Researcher: The site on this target is a chemical patchwork. Its helices present lysines, acids and amides, with apolar side chains scattered between them and a short loop alongside. A binder has to cover the greasy spots without leaving charges badly matched. The target is the TonB C-terminal domain-containing protein from a Verrucomicrobiota bacterium, and the binder is a nanobody. Both are numbered sequentially along the chains shown here.

Target sequence: MSGNITNRGISSVNALGTPLGRYEKILKDSIGSRWYSYVDQKRDLISIGTLQLRFDVDRSGRVKNLKITENTSNESFANICVQSVLESQLPPIPDDLANTLPTEGLEIEGMNFIIYPN

Starting nanobody: QVQLQESGGGLVQAGDSLRLSCTTSGSTFSFIAIGWFRQAPGEEREFGASISSDGSTKYADSVKGRFTISRDNAKNTVYLQMNSLKAEDTAVYYCAANYGVASSNERDYDYWGQGTQVTVSS

This is the structural model for those sequences.
């Protein structure tokens, strides 16, 4: 069983050249670190499929308004994905990005968690 | 990061009722699902009841109709109302938490209380 996490809307052009792209990489890496660990630990409980989350990140790095918008896997997979996001210790949004964001912070419109067949 | 404290256990007679409480701290209760599990001496821990963050519930067949799980979001507390108690309900009762999704599988819960003893005598 193998898996991946993808963010909706990231350009194929050098994403690390922008404050948004750098912060989204930090998000993905932080959440992914926990997610892969849980996937390895609980492999026998989860099924193949895709789960999509939307959430906001405020200026302090706190996750808000989290919602599952699609899930083709099982309940155990949903727990792993939500837990990985809520337990991630995200850094504060850097000032150069935060100054361009609305009051609610950065919206993550669709983060996909995917388990493939081997 | 989620801390759980059970209360309400004790010694009761068969046929009695008892209400267990599970109070949470540390994390946002609005994302928390709570499961109640129990373990009798020499037995494997078994599922009793669970409640999702949105209030949806699940029950083991052995307790359905006798136990009711509920939540009070203002008090960060989940209750297990146990009616018509039987000797076979004697166990240590644990509350357990995960983020958002009620489950009957104990492996879906990563945060556990220390347990409260319930003893039902004839």
């Amino acid at each position: 069983m193998s898996g991946n996490i993808t963010n909706r809307g990231i350009s194929s052009v050098n994403a690390l050249g922008t404050p948004l792209g750098r912060y989204e990489k930090i998000l993905k890496d932080s959440i992914g670190s926990r997610w892969y660990s849980y996937v390895d630990q609980k492999r026998d409980l989860i099924s193949i499929g895709t789960l999509q989350l939307r959430f906001d990140v405020d200026r302090s790095g706190r996750v808000k308004n989290l919602k599952i918008t699609e899930n083709t896997s099982n309940e155990s997979f949903a727990n792993i994905c939500v837990q990985s996001v809520l337990e991630s210790q995200l850094p504060p949004i850097p000032d150069d990005l935060a100054n361009t964001l609305p009051t609610e912070g950065l919206e993550i419109e669709g983060m996909n968690f995917i388990i493939y067949p081997n | 990061q989620v801390q759980l404290q059970e209360s309400g256990g004790g010694l009761v007679q068969a046929g009695d009722s008892l209400r267990l409480s599970c109070t949470t701290s540390g994390s946002t209760f609005s994302f928390i699902a709570i499961g109640w599990f129990r373990q009798a001496p020499g037995e494997e821990r078994e599922f009793g009841a669970s409640i999702s963050s949105d209030g949806s519930t699940k029950y083991a067949d052995s307790v359905k109709g006798r136990f009711t799980i509920s939540r009070d979001n203002a008090k960060n507390t989940v209750y297990l109302q146990m009616n018509s108690l039987k000797a076979e309900d004697t166990a240590v009762y644990y509350c357990a938490a995960n983020y958002g999704v009620a489950s009957s599988n104990e492996r879906d819960y990563d945060y556990w209380g220390q347990g409260t003893q319930v003893t039902v005598s004839s």

Modeller: Everything I say about structure or binding is a computer prediction; none of it has been measured at the bench. In the starting model, the binder's CDR3 does most of the work. Its R107 forms a salt bridge with target D44, its D110 forms one with target K42, and its Y99 packs on target Q83, L86 and E87. From CDR1, F31 packs on target L86. From CDR2, K58 pairs with target E75.

Researcher: Take the starting nanobody as the baseline. Would you expect N98V, in CDR3, to help this binder engage the target?

Modeller: No, predicted engagement seems unaffected, so the baseline stays. N98 packs on target N79, and V98 does the same. The swap gives up a polar amide for a small apolar side chain, but the neighbor it touches is unchanged, which probably explains the flat result. Small shifts appear nearby: binder D108 stops packing on target S76, while its backbone picks up a hydrogen bond to target K42.

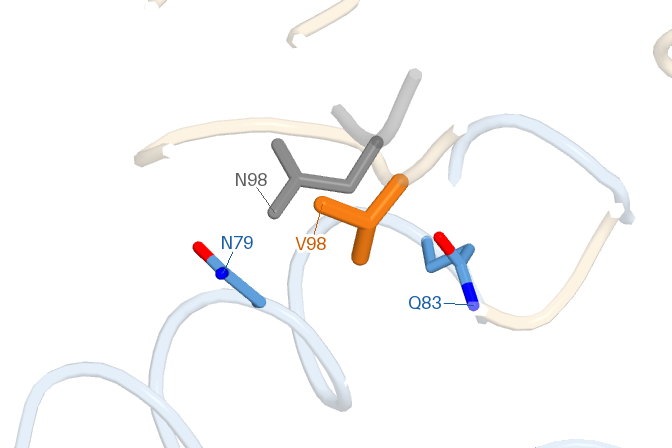
Close-up of N98V near target N79 and Q83, with the old side chain in gray, the new one in orange and the target's residues in blue. Only one of the repeated predictions is pictured each time, with dashes for its possible hydrogen bonds; the text counts only contacts that most of the models share.

Researcher: The next design is F31Y/N98V/V101M/D110W, one substitution in CDR1 and three in CDR3. Should it bind the target worse than the baseline?

Modeller: No, it is predicted to bind better, and it becomes the new baseline. Y31 still packs on target L86, and now also packs on L66 and hydrogen-bonds to the backbone of N65 and L66. M101 keeps the packing on target E75 and adds a backbone hydrogen bond to N79. W110 gives up D110's salt bridge with target K42 and its hydrogen bond to Q83, but packs across Y38, K42 and Q83. Broader contact may outweigh the lost charge pair. N98V was neutral alone; the other three can't be separated here.

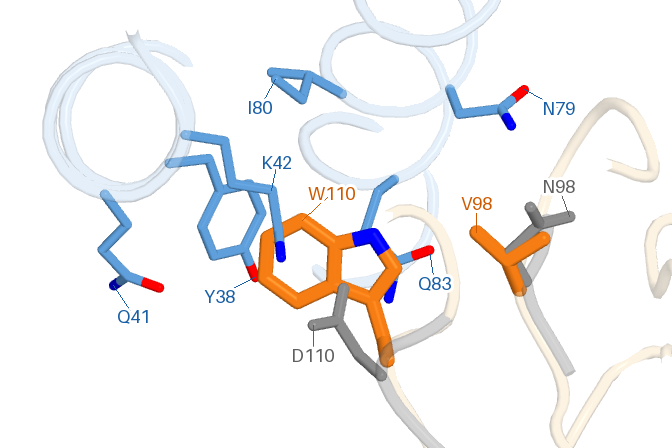
Close-up of D110W and N98V with target Y38, Q41, K42, N79, I80 and Q83.

Researcher: Is M101Y, in CDR3, an improvement over the baseline for binding the target?

Modeller: Yes, a large predicted improvement, and it is carried forward. M101 packs on target E75. Y101 packs there too and extends to I68, A78 and N79, while the backbone hydrogen bond to N79 remains. The wider contact of a bulky aromatic side chain may contribute, though the contacts alone can't prove that it accounts for so large a change.

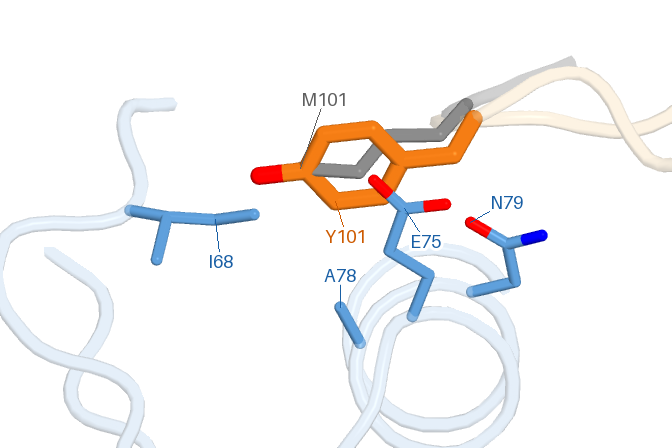
Close-up of M101Y with target I68, E75, A78 and N79.

Researcher: Staying at that position, does the Y101D variant lose affinity for the target?

Modeller: Yes, a large loss of affinity is predicted, and the baseline stays. The model can no longer place D101 confidently against the target, so Y101's packing and its backbone hydrogen bond can't be counted on. A likely reason is charge: an acid would sit where the baseline has a tyrosine against target E75, which is itself acidic.

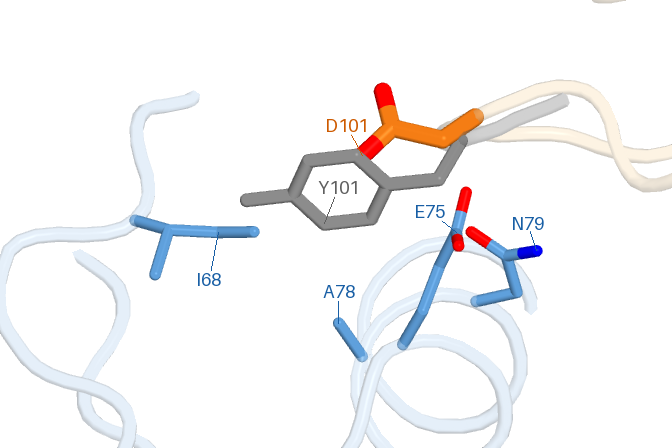
Close-up of Y101D with target I68, E75, A78 and N79.

Researcher: If G100N were made next door in CDR3, would you call the result a stronger or weaker binder?

Modeller: Stronger, by prediction, and it becomes the new baseline. The new side chain does little itself: G100 only grazes target N79, and N100 only grazes I68 and N79. The larger changes are nearby. Binder W110 now packs on target Q41 and hydrogen-bonds to Q83, while Y111 lets go of Q83. The loop may simply settle differently with a side chain at 100, but the contacts don't settle why this helps.

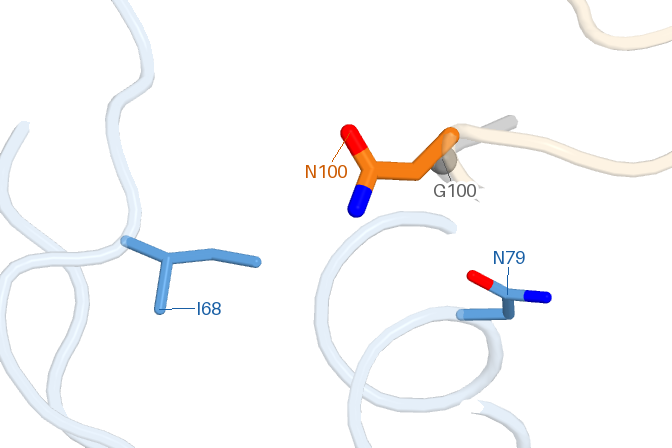
Close-up of G100N with target I68 and N79.

Researcher: Back in CDR1, would you expect Y31L to help this binder engage the target?

Modeller: No, it should hinder engagement badly, according to the model, so the baseline stays. Y31 hydrogen-bonds to the backbone of target L66 and packs on L66 and L86. L31 keeps only the packing on L86. Leucine is greasy enough for that leucine, but it has no polar group with which to replace the hydrogen bond, a plausible part of the loss. Binder W110 also loses its contacts with target Q41 and its hydrogen bond to Q83.

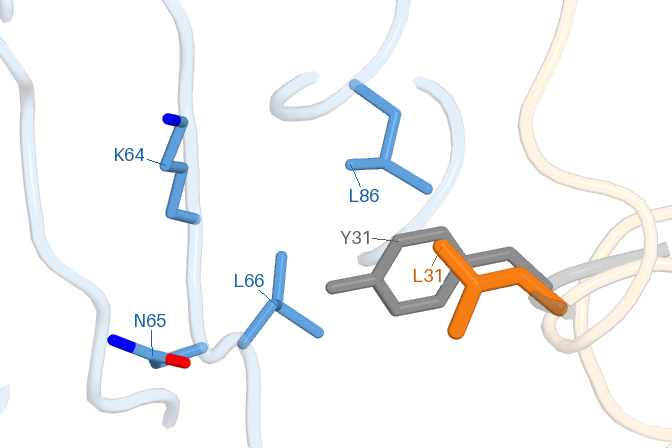
Close-up of Y31L with target K64, N65, L66 and L86.

Researcher: Should the Y109L variant, in CDR3, bind the target worse than the baseline?

Modeller: Yes, much worse by prediction, and the baseline stays. Yet Y109 has only a glancing contact with target K42, and L109 can't be placed with confidence. The contacts don't explain so large a penalty. What the result does show is that a residue with little direct contact can still matter to the prediction.

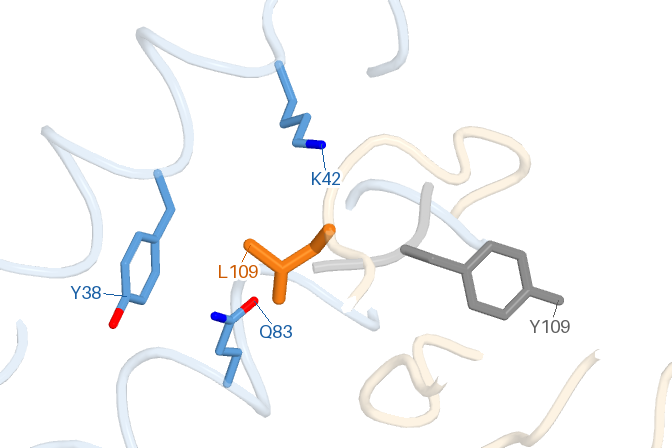
Close-up of Y109L, laid onto the earlier design's pose, with target Y38, K42 and Q83.

Researcher: Is K58F, in CDR2, an improvement over the baseline for binding the target?

Modeller: No, it's predicted to be on par, so the baseline stays. The salt bridge K58 made with target E75 in the starting model has already faded to a marginal touch in the baseline. F58 makes no lasting contact with the target. Removing a positive charge near an acid sounds costly, but here there was probably little interaction left to lose.

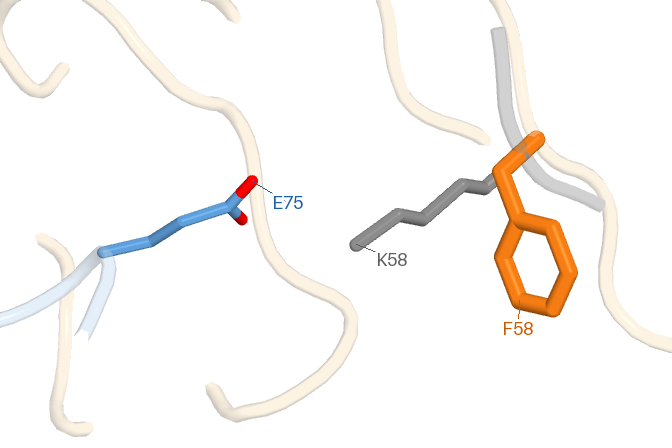
Close-up of K58F with target E75.

Researcher: Does the Y31Q/V98H/Y99G/W110Y design, with one substitution in CDR1 and three in CDR3, lose affinity for the target?

Modeller: Yes, a large loss is predicted, and the baseline stays. None of the four new residues has a reliable position at the interface. At stake are Y31's contacts with target L66 and L86, V98's packing on N79, Y99's packing on V82, Q83, L86 and E87, and W110's packing on Y38, Q41, K42 and Q83. Glycine has no side chain to replace Y99's contacts, which may contribute, but the four effects can't be separated.

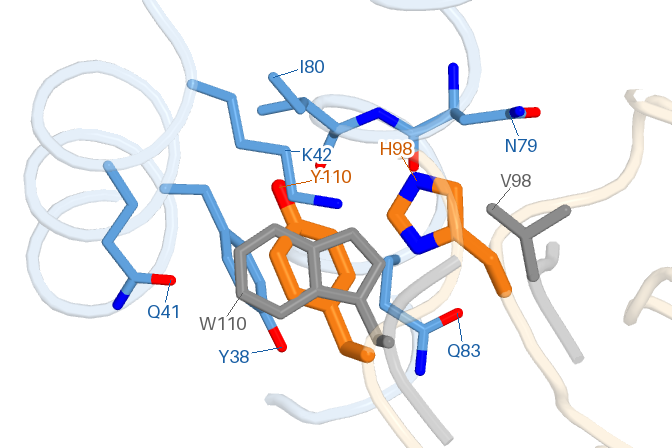
Close-up of W110Y and V98H with target Y38, Q41, K42, N79, I80 and Q83.

Researcher: If Y101I were made, would you call the result a stronger or weaker binder?

Modeller: Neither; it's predicted to be comparable, so the baseline stays. Y101 packs on target E75, A78 and N79. I101 packs only on E75, but keeps the backbone hydrogen bond to N79, and binder N100 gains a hydrogen bond to N79 as well. Isoleucine is still bulky and uncharged, which probably makes it a milder change than aspartate. So an aromatic ring isn't strictly required here, even though tyrosine was far ahead of methionine; the contacts don't resolve that difference.

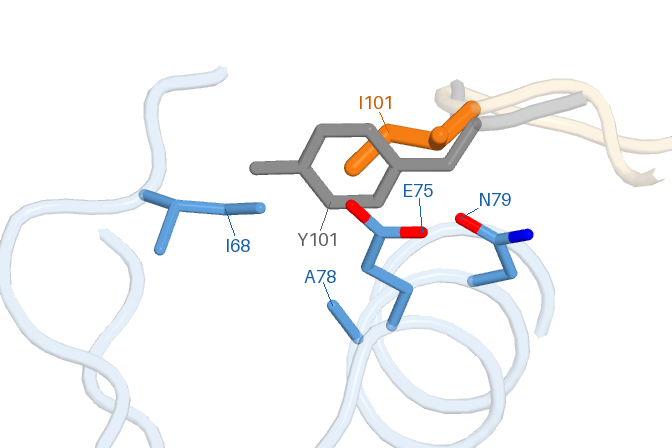
Close-up of Y101I with target I68, E75, A78 and N79.

Researcher: Would you expect Y111W, at the far end of CDR3, to help this binder engage the target?

Modeller: No, predicted engagement seems unaffected, and the baseline stays. Y111 hydrogen-bonds to target E87. W111 instead packs on Q83 and E87, and the backbone of binder Q1 picks up a hydrogen bond to E87. One large aromatic replaces another, so packing may make up for the lost hydrogen bond.

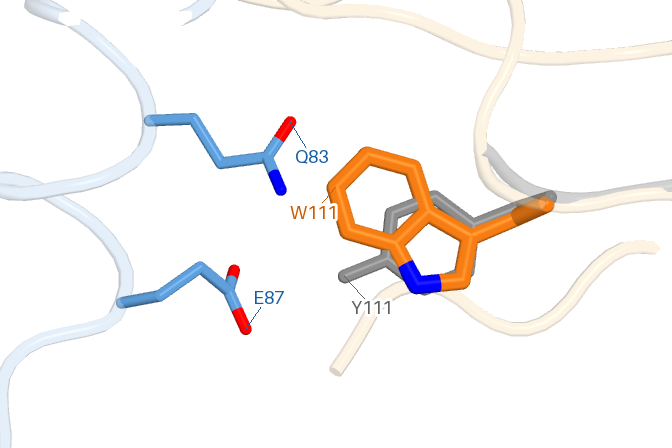
Close-up of Y111W with target Q83 and E87.

Researcher: Should the Y31D variant bind the target worse than the baseline?

Modeller: Yes, far worse by prediction; the baseline stays. D31 only brushes target L86, losing the packing on L66 and the hydrogen bond to its backbone. A small, charged side chain is probably a poor substitute for a ring beside two leucines. As with Y31L, binder W110 loses its contacts with target Q41 and its hydrogen bond to Q83, while Y111 gains one to Q83.

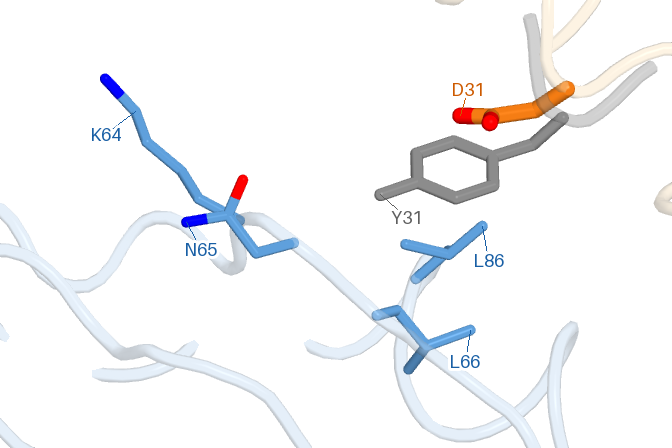
Close-up of Y31D with target K64, N65, L66 and L86.

Researcher: Threonine is uncharged and still has a hydroxyl. Is Y31T an improvement over the baseline for binding the target?

Modeller: No, it's a large step backward in the predictions, and the baseline stays. T31 merely skims target L86 and makes no hydrogen bond to L66. Its hydroxyl sits on a much smaller side chain, so it likely can't supply tyrosine's reach or packing. The same losses appear at binder W110.

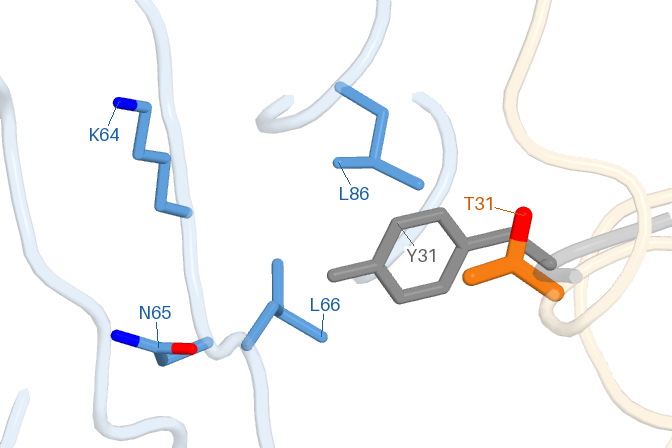
Close-up of Y31T with target K64, N65, L66 and L86.

Researcher: Does the D108E variant, in CDR3, lose affinity for the target?

Modeller: No, affinity is predicted to be preserved, and the baseline stays. D108 hydrogen-bonds to target S76, and E108 does too, adding a backbone hydrogen bond to K42. The charge is the same and the side chain only slightly longer, which fits the flat result.

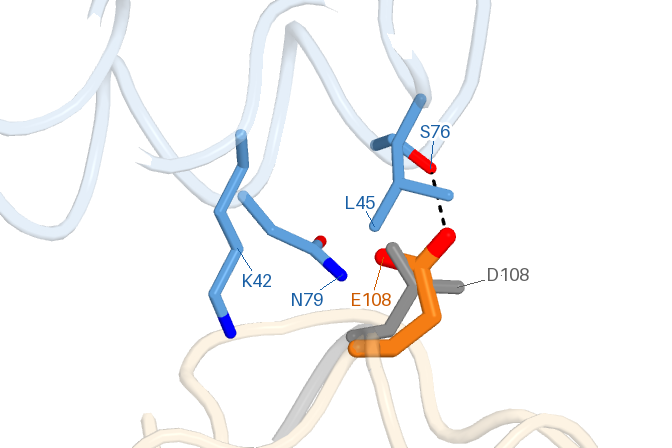
Close-up of D108E with target K42, L45, S76 and N79.

Researcher: If Y31N/Y101I/D108L/W110P were made together, would you call the result a stronger or weaker binder?

Modeller: Much weaker, by prediction; the baseline stays. N31 keeps packing on target L86 but loses L66. L108 trades the hydrogen bond to S76 for packing on L45 and S76. P110 retains only faint contact with K42 and Q83, and binder R107 loses its backbone hydrogen bond to K42. Y101I was neutral alone, so the other three are likelier sources of the loss. Proline offers much less surface than tryptophan, but its share can't be isolated.

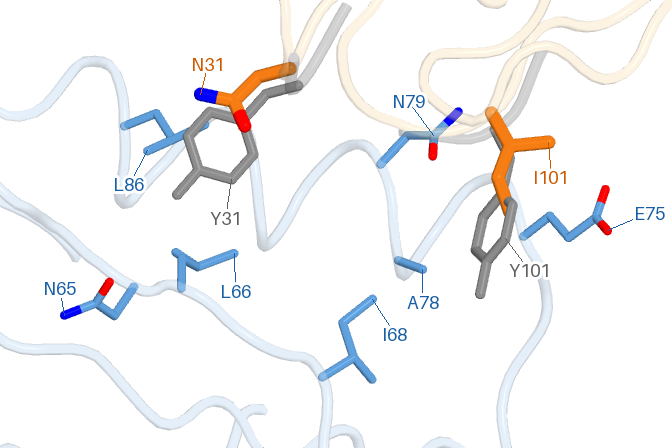
Close-up of Y101I and Y31N with target N65, L66, I68, E75, A78, N79 and L86.

Researcher: Would you expect Y31N/Y99F/N100F/W110P to help this binder engage the target?

Modeller: No, it should hinder engagement severely, the model says, and the baseline stays. N31 has no lasting contact with the target. F99 still packs on target V82, Q83 and L86 but loses the hydrogen bond to E87, as expected without a hydroxyl. F100 packs on L66 and V82, and P110 only on Q83. The new greasy contact at 100 doesn't rescue the design, and no single substitution can be blamed.

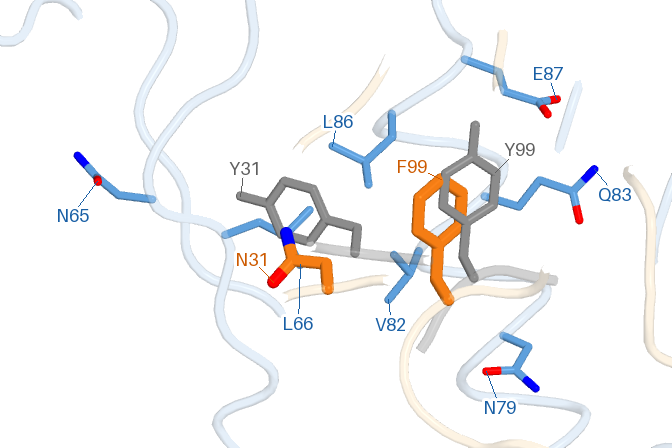
Close-up of Y99F and Y31N with target N65, L66, N79, V82, Q83, L86 and E87.

Researcher: Should the Y31E/Y99Q/Y101A/R107M design bind the target worse than the baseline?

Modeller: Yes, far worse by prediction; the baseline stays. The model has no dependable placement for any of the four. Three tyrosines go, and so does R107, which forms a salt bridge with target D44, packs on L45 and makes a backbone hydrogen bond to K42. Methionine carries no charge to pair with D44, one plausible cost among several that can't be told apart.

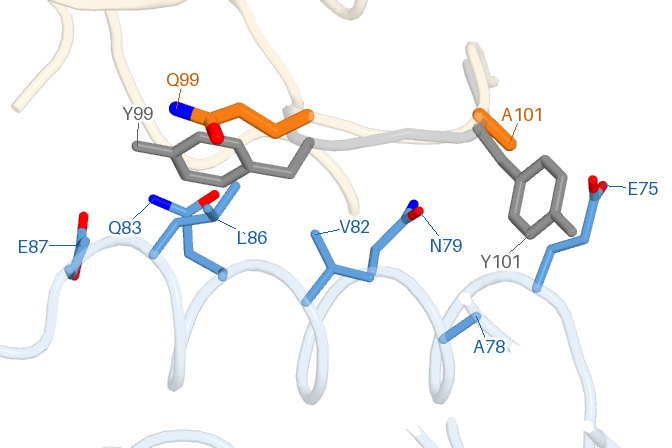
Close-up of Y99Q and Y101A with target E75, A78, N79, V82, Q83, L86 and E87.

Researcher: Is Y99F/Y101F/N105A/Y111W, all in CDR3, an improvement over the baseline for binding the target?

Modeller: No, it's a large predicted step backward, and the baseline stays. None of the four is placed confidently, although three swap one aromatic for another. Y111W was neutral alone, and N105 only grazes target L45. Losing the hydroxyls at 99 and 101 may matter, but the combination doesn't show which change does the damage.

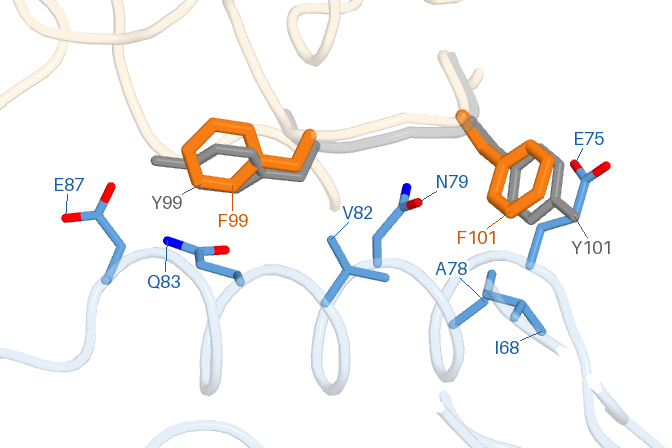
Close-up of Y99F and Y101F with target I68, E75, A78, N79, V82, Q83 and E87.

Researcher: Which design is best overall, then?

Modeller: The standing baseline, which carries F31Y/N98V/G100N/V101Y/D110W relative to the start. It is predicted to bind far better than the starting nanobody, with a confidently modelled interface.

Final nanobody: QVQLQESGGGLVQAGDSLRLSCTTSGSTFSYIAIGWFRQAPGEEREFGASISSDGSTKYADSVKGRFTISRDNAKNTVYLQMNSLKAEDTAVYYCAAVYNYASSNERDYWYWGQGTQVTVSS

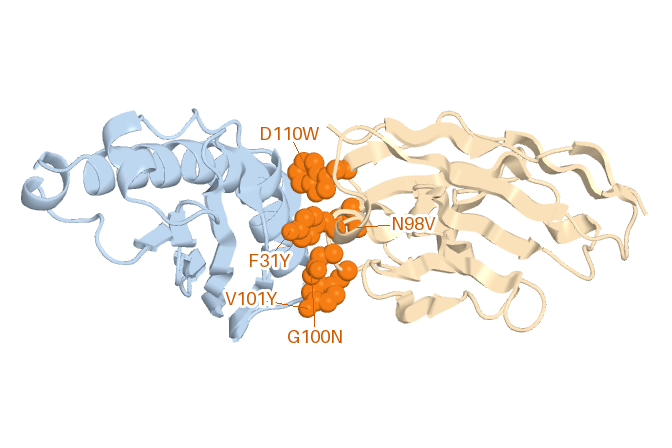
The whole final complex, with the target in pale blue, the binder in pale orange and the side chains that differ from the start as orange spheres.

Researcher: So what does this target want from a binder?

Modeller: The predictions favor tyrosine at 31, where a ring can pack on target L66 and L86 while the side chain hydrogen-bonds to the L66 backbone. Leucine, aspartate and threonine each cost a great deal there on their own. At 101 they favor a bulky, uncharged side chain: tyrosine and isoleucine come out level, methionine trails tyrosine, and an acid beside target E75 is to be avoided.

At 110, tryptophan's broad packing over Y38, Q41, K42 and Q83 looks valuable, but it arrived with other substitutions and was only replaced alongside others. The same doubt covers Y99 against V82, Q83, L86 and E87, and R107 against D44 and L45: keeping them is the cautious choice. Y109 is worth keeping too, though its contacts don't say why.

Asparagine at 100 is favored over glycine, despite touching little. Other positions look more forgiving: valine or asparagine at 98, aspartate or glutamate at 108, tyrosine or tryptophan at 111, and lysine or phenylalanine at 58.